# Replacements in a minibinder against a DUF427 domain-containing protein

The target was a DUF427 domain-containing protein from leotiomyceta.

Target sequence: MSFLRMASNAKLNVQSFPRPPLLEKTPRHLQIKWNGHLIADTRDAYWALETHHPPTYYLPPSSVKVPLTKTRRTTYCEWKGAATYWSIANPEASAETVSNRIWSYEKPTKGFEEIKDYLSFYAGPWDCFVDGEKVEPQPGDFYGGWVTSDIDGIVDP

Starting binder sequence: GLKEKLKSLTKEEFKEYLEKVYEENIGKVKNLRDRRRLFEELIRIMNDYVTEQEMEADEIGKLHKKVKKYLAEKGFNNFSRRYGYSLHV

Every structure and binding outcome described here was computed, and none was measured experimentally.

## Trial 1: aspartate in place of Asn47, tyrosine in place of His64, asparagine in place of His88

In the starting binder, the first baseline, Asn47 of helix 3 rested on target Thr75, His64 of helix 4 on target Tyr76 and Glu78, and loop residue His88 on target Cys77. The three replacements were predicted to make a tighter binder, which became the baseline.

Asp47 added a salt bridge to target Arg73, Tyr64 lay against target Tyr76, and Asn88 met target Thr75. Binder Ser86 gained hydrogen bonds to target Arg19, Glu50 and His53. The added polar contacts may have helped, although no single replacement could be credited.

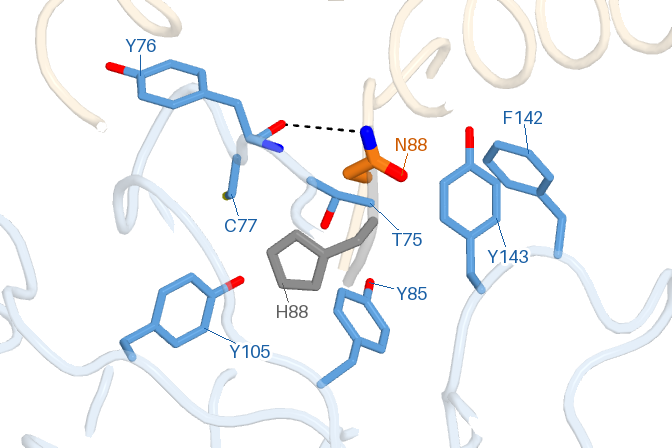
Asparagine (orange) in place of His88 (gray), with target residues including Thr75, Tyr76 and Cys77 in blue. In every panel, a dashed line is a polar contact in that particular model; the text follows the consensus of the predictions, so the two can differ.

## Trial 2: glutamate in place of both Arg33 and Ser80

Binder Arg33, in helix 3, lay against target Pro157 and hydrogen-bonded to its backbone, while loop residue Ser80 grazed target Arg19 and His52. For predicted binding, the two glutamates were detrimental, and the baseline stood.

Glu33 kept the packing but lost the hydrogen bond, which a carboxylate cannot donate. Binder Ser86 also lost its bonds to target Arg19 and His53, so either site could have been responsible.

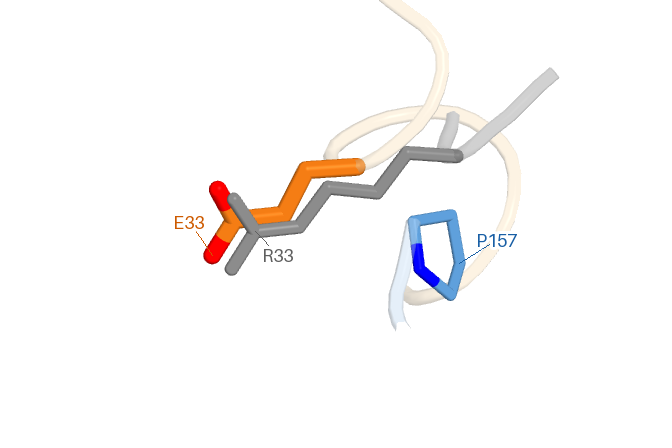
Glutamate in place of Arg33, with target Pro157.

## Trial 3: arginine in place of Lys7, lysine in place of Ser8, phenylalanine in place of Met46

Binder Lys7 and Ser8 in helix 1 and Met46 in helix 3 had no lasting contact with the target. In terms of modelled binding, their replacement was an improvement and was carried forward.

The binder shifted, with Phe46 brushing target Tyr76 and Arg7 nearing the similarly charged target Arg72. Binder Asp47 exchanged its salt bridge for a hydrogen bond to the backbone of target Tyr76, and binder Tyr85 met target His52. The benefit may have come from this reseating as a whole.

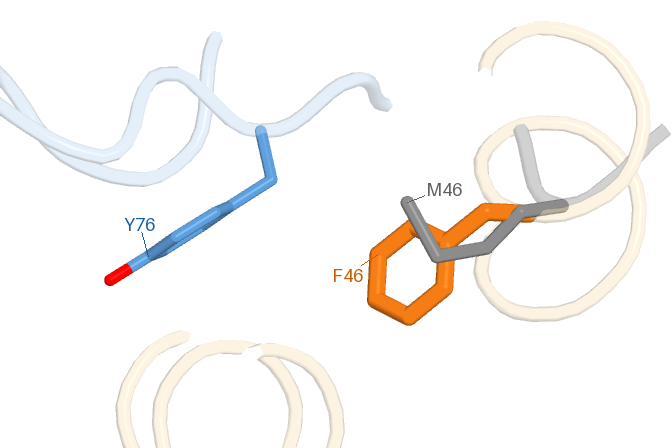
Phenylalanine in place of Met46, with target Tyr76.

## Trial 4: aspartate in place of Glu40, lysine in place of Tyr85

Binder Glu40, in helix 3, sat against target Phe142, and loop residue Tyr85 against target His52. According to the structural model, the replacements left binding essentially unaffected, and they were not kept.

In a shifted pose, Asp40 added packing and a hydrogen bond with target Tyr143, while Lys85 met target Thr51. Binder Glu52 lost its salt bridge to target Arg72, so gains and losses may have cancelled.

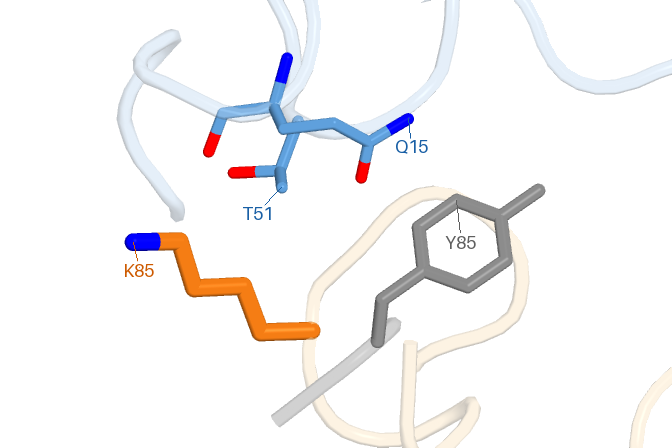
Lysine in place of Tyr85, with target Gln15 and Thr51 and the old binder overlaid on the new pose.

## Trial 5: leucine in place of Phe39, phenylalanine in place of Tyr83

Binder Phe39, in helix 3, only skimmed target Tyr143, and loop residue Tyr83 had no regular partner. With leucine and phenylalanine introduced, predicted affinity held steady, and the baseline remained.

The pose shifted, leaving Leu39 clear of the target and Phe83 in faint contact with target His52. One marginal contact had apparently been traded for another.

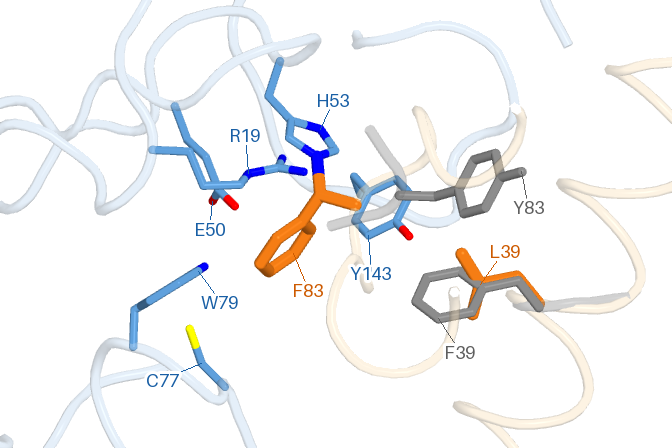
Phenylalanine in place of Tyr83 and leucine in place of Phe39, with target Arg19, His53 and Tyr143 and the old binder overlaid on the new pose.

## Trial 6: valine in place of both Phe39 and Arg44

On binder helix 3, Phe39 lightly touched target Tyr143 and Arg44 leaned on target Phe142. The two valines were predicted to make the binder neither tighter nor looser, and were set aside.

Val39 lost contact, but Val44 still met target Phe142. This suggested that nonpolar contact with the ring sufficed at position 44, without a positive charge.

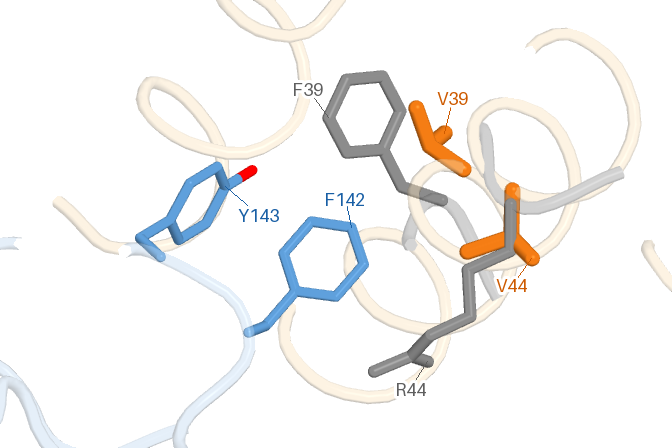
Valine in place of Arg44 and Phe39, with target Phe142 and Tyr143.

## Trial 7: lysine in place of Arg33, glutamine in place of Ile43, glycine in place of Glu54

In helix 3, binder Arg33 hydrogen-bonded to the backbone of target Pro157 and Ile43 rested on target Phe142; loop residue Glu54 just reached target Arg72. For computed binding, the combination was neutral, and it was not adopted.

Lys33 preserved the arginine's contacts. Gln43 stayed on target Phe142 and added a hydrogen bond to the backbone of target Tyr76, whereas Gly54 lost contact. Opposing effects could have been hidden within the set.

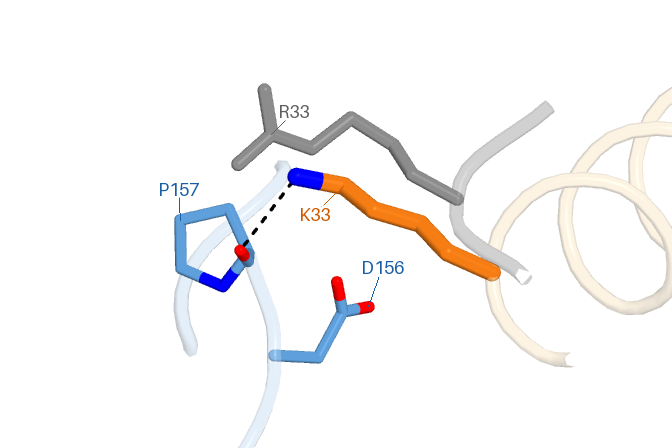
Lysine in place of Arg33, with target Asp156 and Pro157.

## Trial 8: serine in place of both Ala57 and Arg81, lysine in place of Arg82

Binder Ala57, in helix 4, grazed target Ala82. In the binder's terminal loop, Arg81 hydrogen-bonded with target Tyr76 and Tyr143, and Arg82 lay against target Arg19 despite their shared charge. In terms of predicted binding, the replacements were a large step backward and were discarded.

The variant could not be placed reliably on the target. Losing the Arg81 contacts was not necessarily the cause, since nothing separated the three changes.

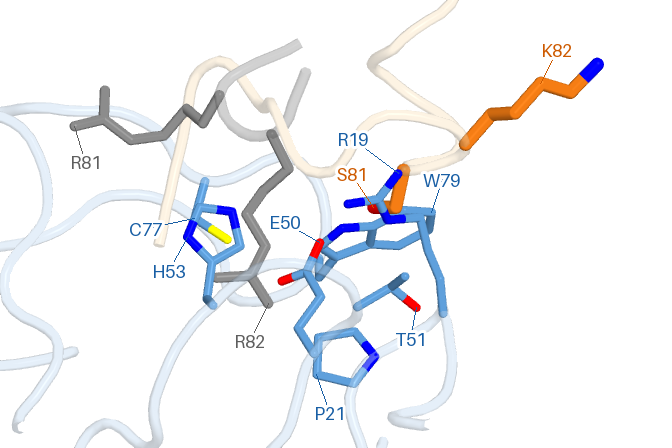
Serine in place of Arg81 and lysine in place of Arg82, overlaid on the earlier pose, with target Arg19, Glu50 and Trp79.

## Trial 9: valine in place of Ile43, methionine in place of Tyr64

Binder Ile43 contacted target Phe142, while Tyr64, in helix 4, lay against target Tyr76 and Glu78 and hydrogen-bonded to the latter. According to the structural model, the replacements decreased binding, so the baseline was retained.

Val43 still reached target Phe142, but Met64, lacking a hydroxyl, kept only target Tyr76. As the pose shifted, binder Asp47 gave up its bond to the backbone of target Tyr76 and returned to target Arg73. The lost hydrogen bonds were a plausible cause.

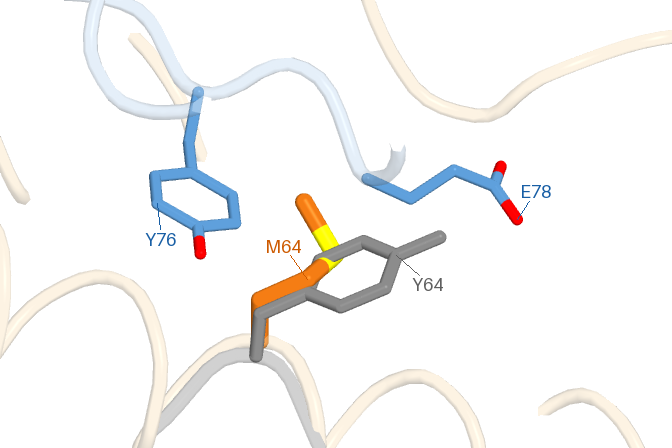
Methionine in place of Tyr64, with target Tyr76 and Glu78.

## Trial 10: proline in place of Phe46, arginine in place of Glu56

Binder Phe46 brushed target Tyr76, and loop residue Glu56 had no consistent contact. With proline and arginine introduced, predicted affinity fell sharply, and both were rejected.

No dependable pose emerged. Proline lacks the backbone amide hydrogen that a helix relies on and may have distorted helix 3, although a contribution from Arg56 could not be excluded.

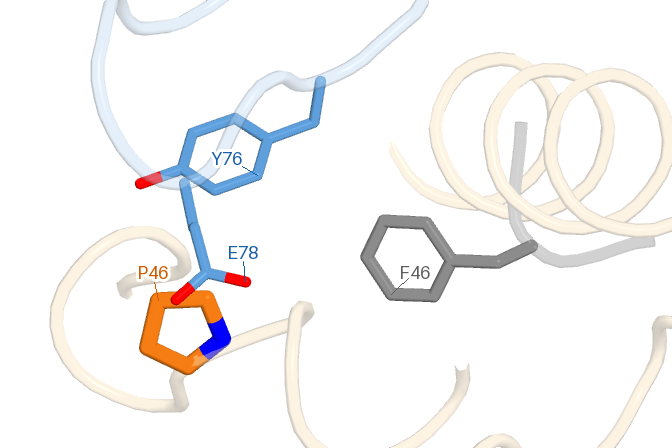
Proline in place of Phe46, overlaid on the earlier pose, with target Tyr76 and Glu78.

## Trial 11: glycine in place of Ser80, serine in place of Arg81

In the binder's terminal loop, Ser80 hydrogen-bonded to target Glu78, and Arg81 to target Tyr76 and Tyr143. The smaller residues were predicted to leave binding neither tighter nor looser, and the baseline was unchanged.

After a shift in pose, both skimmed target Glu78, and Ser81 also grazed target Arg19. The contacts did not explain this tolerance, but Ser81 alone now seemed an unlikely cause of the drop in trial 8.

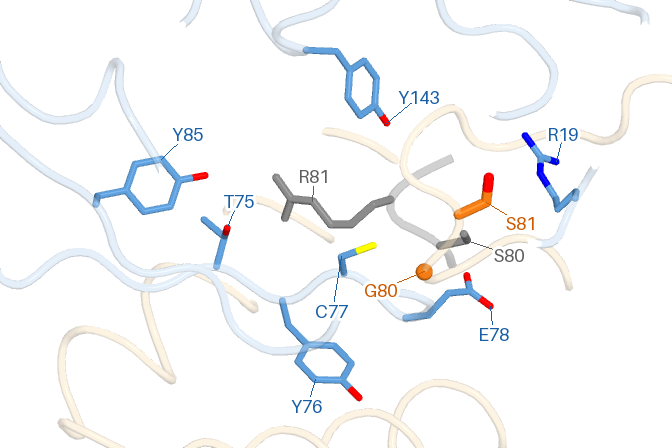
Serine in place of Arg81 and glycine in place of Ser80, with target Arg19, Tyr76, Glu78 and Tyr143.

## Trial 12: alanine in place of Tyr22, glutamine in place of Ile43

Binder Tyr22, in helix 2, made no sustained contact, whereas Ile43 sat on target Phe142. For modelled binding, the pair of replacements was beneficial, and it set a new baseline.

Gln43 again combined that packing with a hydrogen bond to the backbone of target Tyr76. The pose shifted, bringing binder Arg36, Arg37 and Glu40 to target His52, Pro157 and Tyr143, respectively. The amide may have helped, but the same bond had brought no net gain in trial 7, so the accompanying replacements probably mattered.

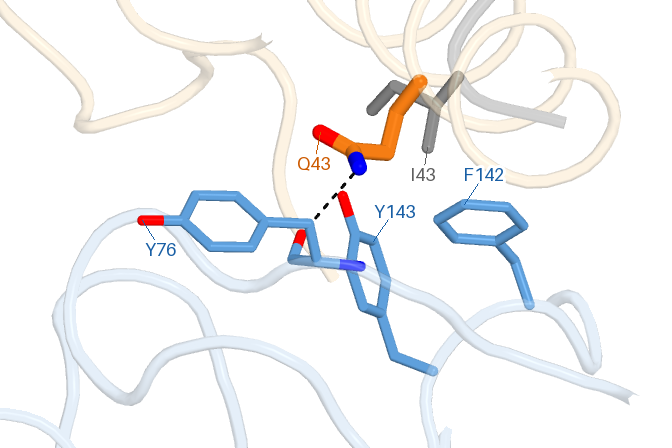
Glutamine in place of Ile43, with target Tyr76, Phe142 and Tyr143.

## Trial 13: tryptophan in place of Thr51, tyrosine in place of Gly61, arginine in place of Lys68

Binder Thr51, in helix 3, hydrogen-bonded to the backbone of target Thr74. In helix 4, Gly61 just touched target Tyr76 and Lys68 formed a salt bridge with target Glu78. In terms of computed binding, the replacements were a major setback and were dropped.

No trustworthy placement was found. Bulky rings at two formerly small positions may have crowded the target strand carrying Thr74 and Tyr76, and tryptophan also removed the threonine hydroxyl.

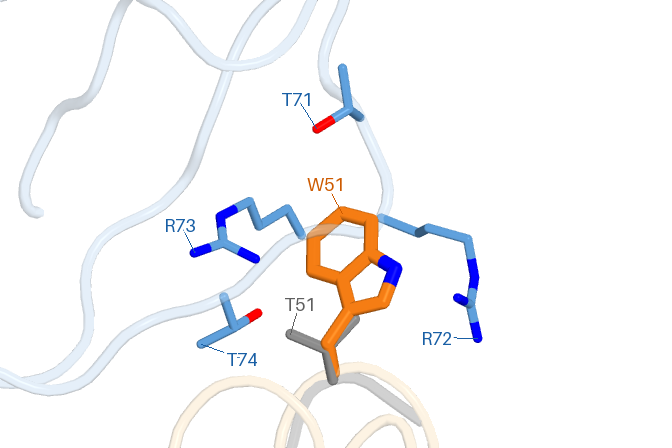
Tryptophan in place of Thr51, overlaid on the earlier pose, with target Thr71, Arg72, Arg73 and Thr74.

## Trial 14: leucine in place of Glu41, phenylalanine in place of Tyr83, proline in place of Gly84

Binder Glu41, in helix 3, had no stable target partner. Loop residue Tyr83 grazed target Arg19, to which the backbone of binder Gly84 hydrogen-bonded. According to the structural model, the replacements left binding about the same, and they were not retained.

Pro84 preserved the backbone bond, Phe83 settled on target His52, and Leu41 stayed out of contact. Binder Tyr85 and Ser86 lost hydrogen bonds while Arg36 gained one, suggesting a roughly even exchange.

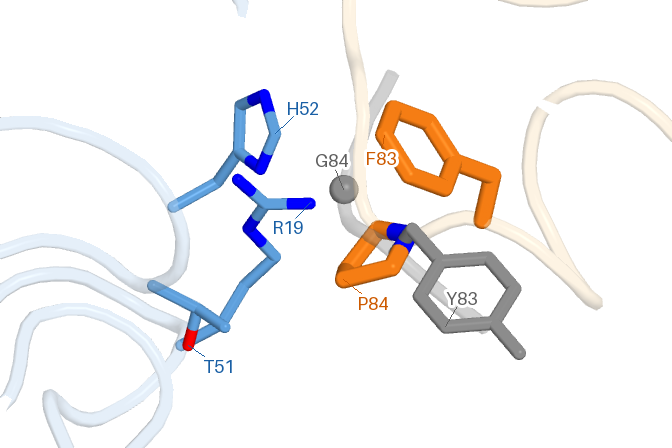
Proline in place of Gly84 and phenylalanine in place of Tyr83, with target Arg19, Thr51 and His52.

## Trial 15: valine in place of Asn78, glutamine in place of Leu87

In the binder's terminal loop, Asn78 had no persistent contact and Leu87 only brushed target Tyr76. With valine and glutamine introduced, predicted affinity rose, and this variant became the baseline.

Neither new residue engaged the target steadily. Binder Arg81, however, gained a salt bridge to target Glu50 and a bond from its backbone to the like-charged target Arg19, while binder Gly84, Tyr85 and Ser86 lost hydrogen bonds. The effect was probably indirect, through rearrangement of the loop.

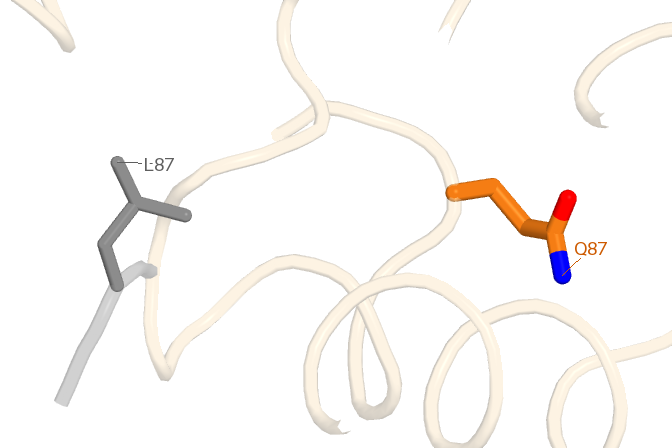
Glutamine in place of Leu87, with the old binder overlaid on the new pose and no target residue near enough to draw.

## Trial 16: serine in place of Arg81, lysine in place of Arg82

Binder Arg81 now paired with target Glu50 and lay along target Cys77, Glu78 and Trp79, while binder Arg82 also rested on that tryptophan. The replacements were predicted to make a looser binder, and the baseline stood.

Ser81 hydrogen-bonded to target Glu78 and touched Trp79, but the salt bridge was gone and Lys82 had disengaged. Serine's tolerance in trial 11 suggested that the cost arose from Lys82, from the new role of Arg81, or from both.

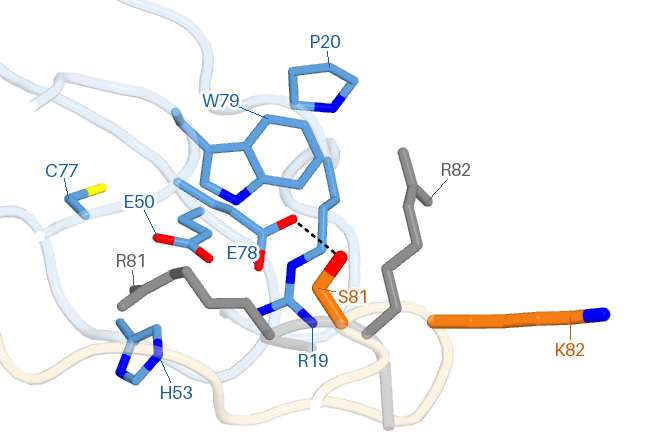
Serine in place of Arg81 and lysine in place of Arg82, with target Glu50, Cys77, Glu78 and Trp79.

## Trial 17: phenylalanine in place of Arg37, tyrosine in place of Arg81, glutamine in place of Tyr85

Binder Arg37, in helix 3, hydrogen-bonded to the backbone of target Pro157. In the loop, Arg81 paired with target Glu50, and Tyr85 lay against target Arg19 and His52. For predicted binding, the three replacements were detrimental, and none was kept.

In the shifted pose, Phe37 merely rested on target Pro157, Tyr81 grazed target Arg19, and the Gln85 backbone bonded to that arginine. Binder Tyr64 lost its hydrogen bond to target Glu78. The aromatic rings probably could not substitute for the arginines' polar contacts.

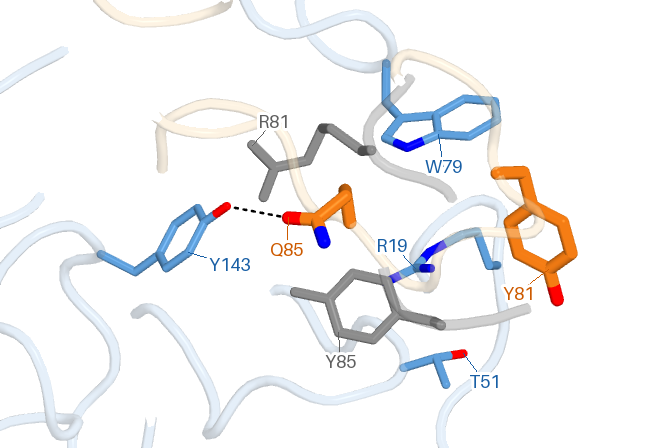
Tyrosine in place of Arg81 and glutamine in place of Tyr85, with target Arg19, Thr51 and Trp79 and the old binder overlaid on the new pose.

## The resulting design and what the predictions favored

The best design came from trial 15 and also carried the replacements of trials 1, 3 and 12. It was predicted to bind far better than the starting binder, with a confidently modelled interface.

Final binder sequence: GLKEKLRKLTKEEFKEYLEKVAEENIGKVKNLRDRRRLFEELQRIFDDYVTEQEMEADEIGKLYKKVKKYLAEKGFNVFSRRYGYSQNV

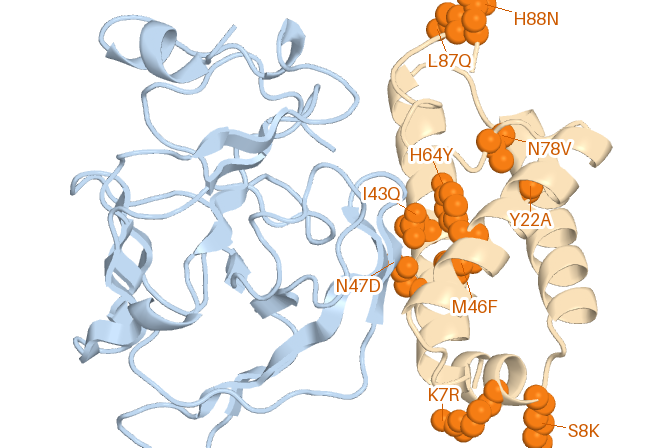
The whole final complex, with the target pale blue, the binder pale orange and side chains differing from the start as orange spheres.

The predictions favored a binder whose helix 3 carried much of the interface. Gln43, Asp47 and Thr51 offered polar groups to the backbone of target Tyr76 and Thr74, and acidic residues at binder positions 48, 52 and 54 matched target Arg72 and Arg73. Binder positions 40, 43 and 44 covered target Phe142, which accepted varied side chains, while basic hydrogen-bond donors at 33 and 37 suited the backbone of target Pro157.

Binder Phe46, Ile60 and Tyr64 supplied nonpolar surface for target Tyr76, and binder Tyr64 and Lys68 gave target Glu78 a hydroxyl and a positive charge. In the final loop arrangement, the predictions favored arginines at 81 and 82, facing target Glu50 and Trp79.

They disfavored variants with proline within helix 3, bulky rings at 51 and 61, glutamates at 33 and 80, methionine at 64, or both loop arginines removed. Because every trial combined replacements, each single-position preference remained an inference.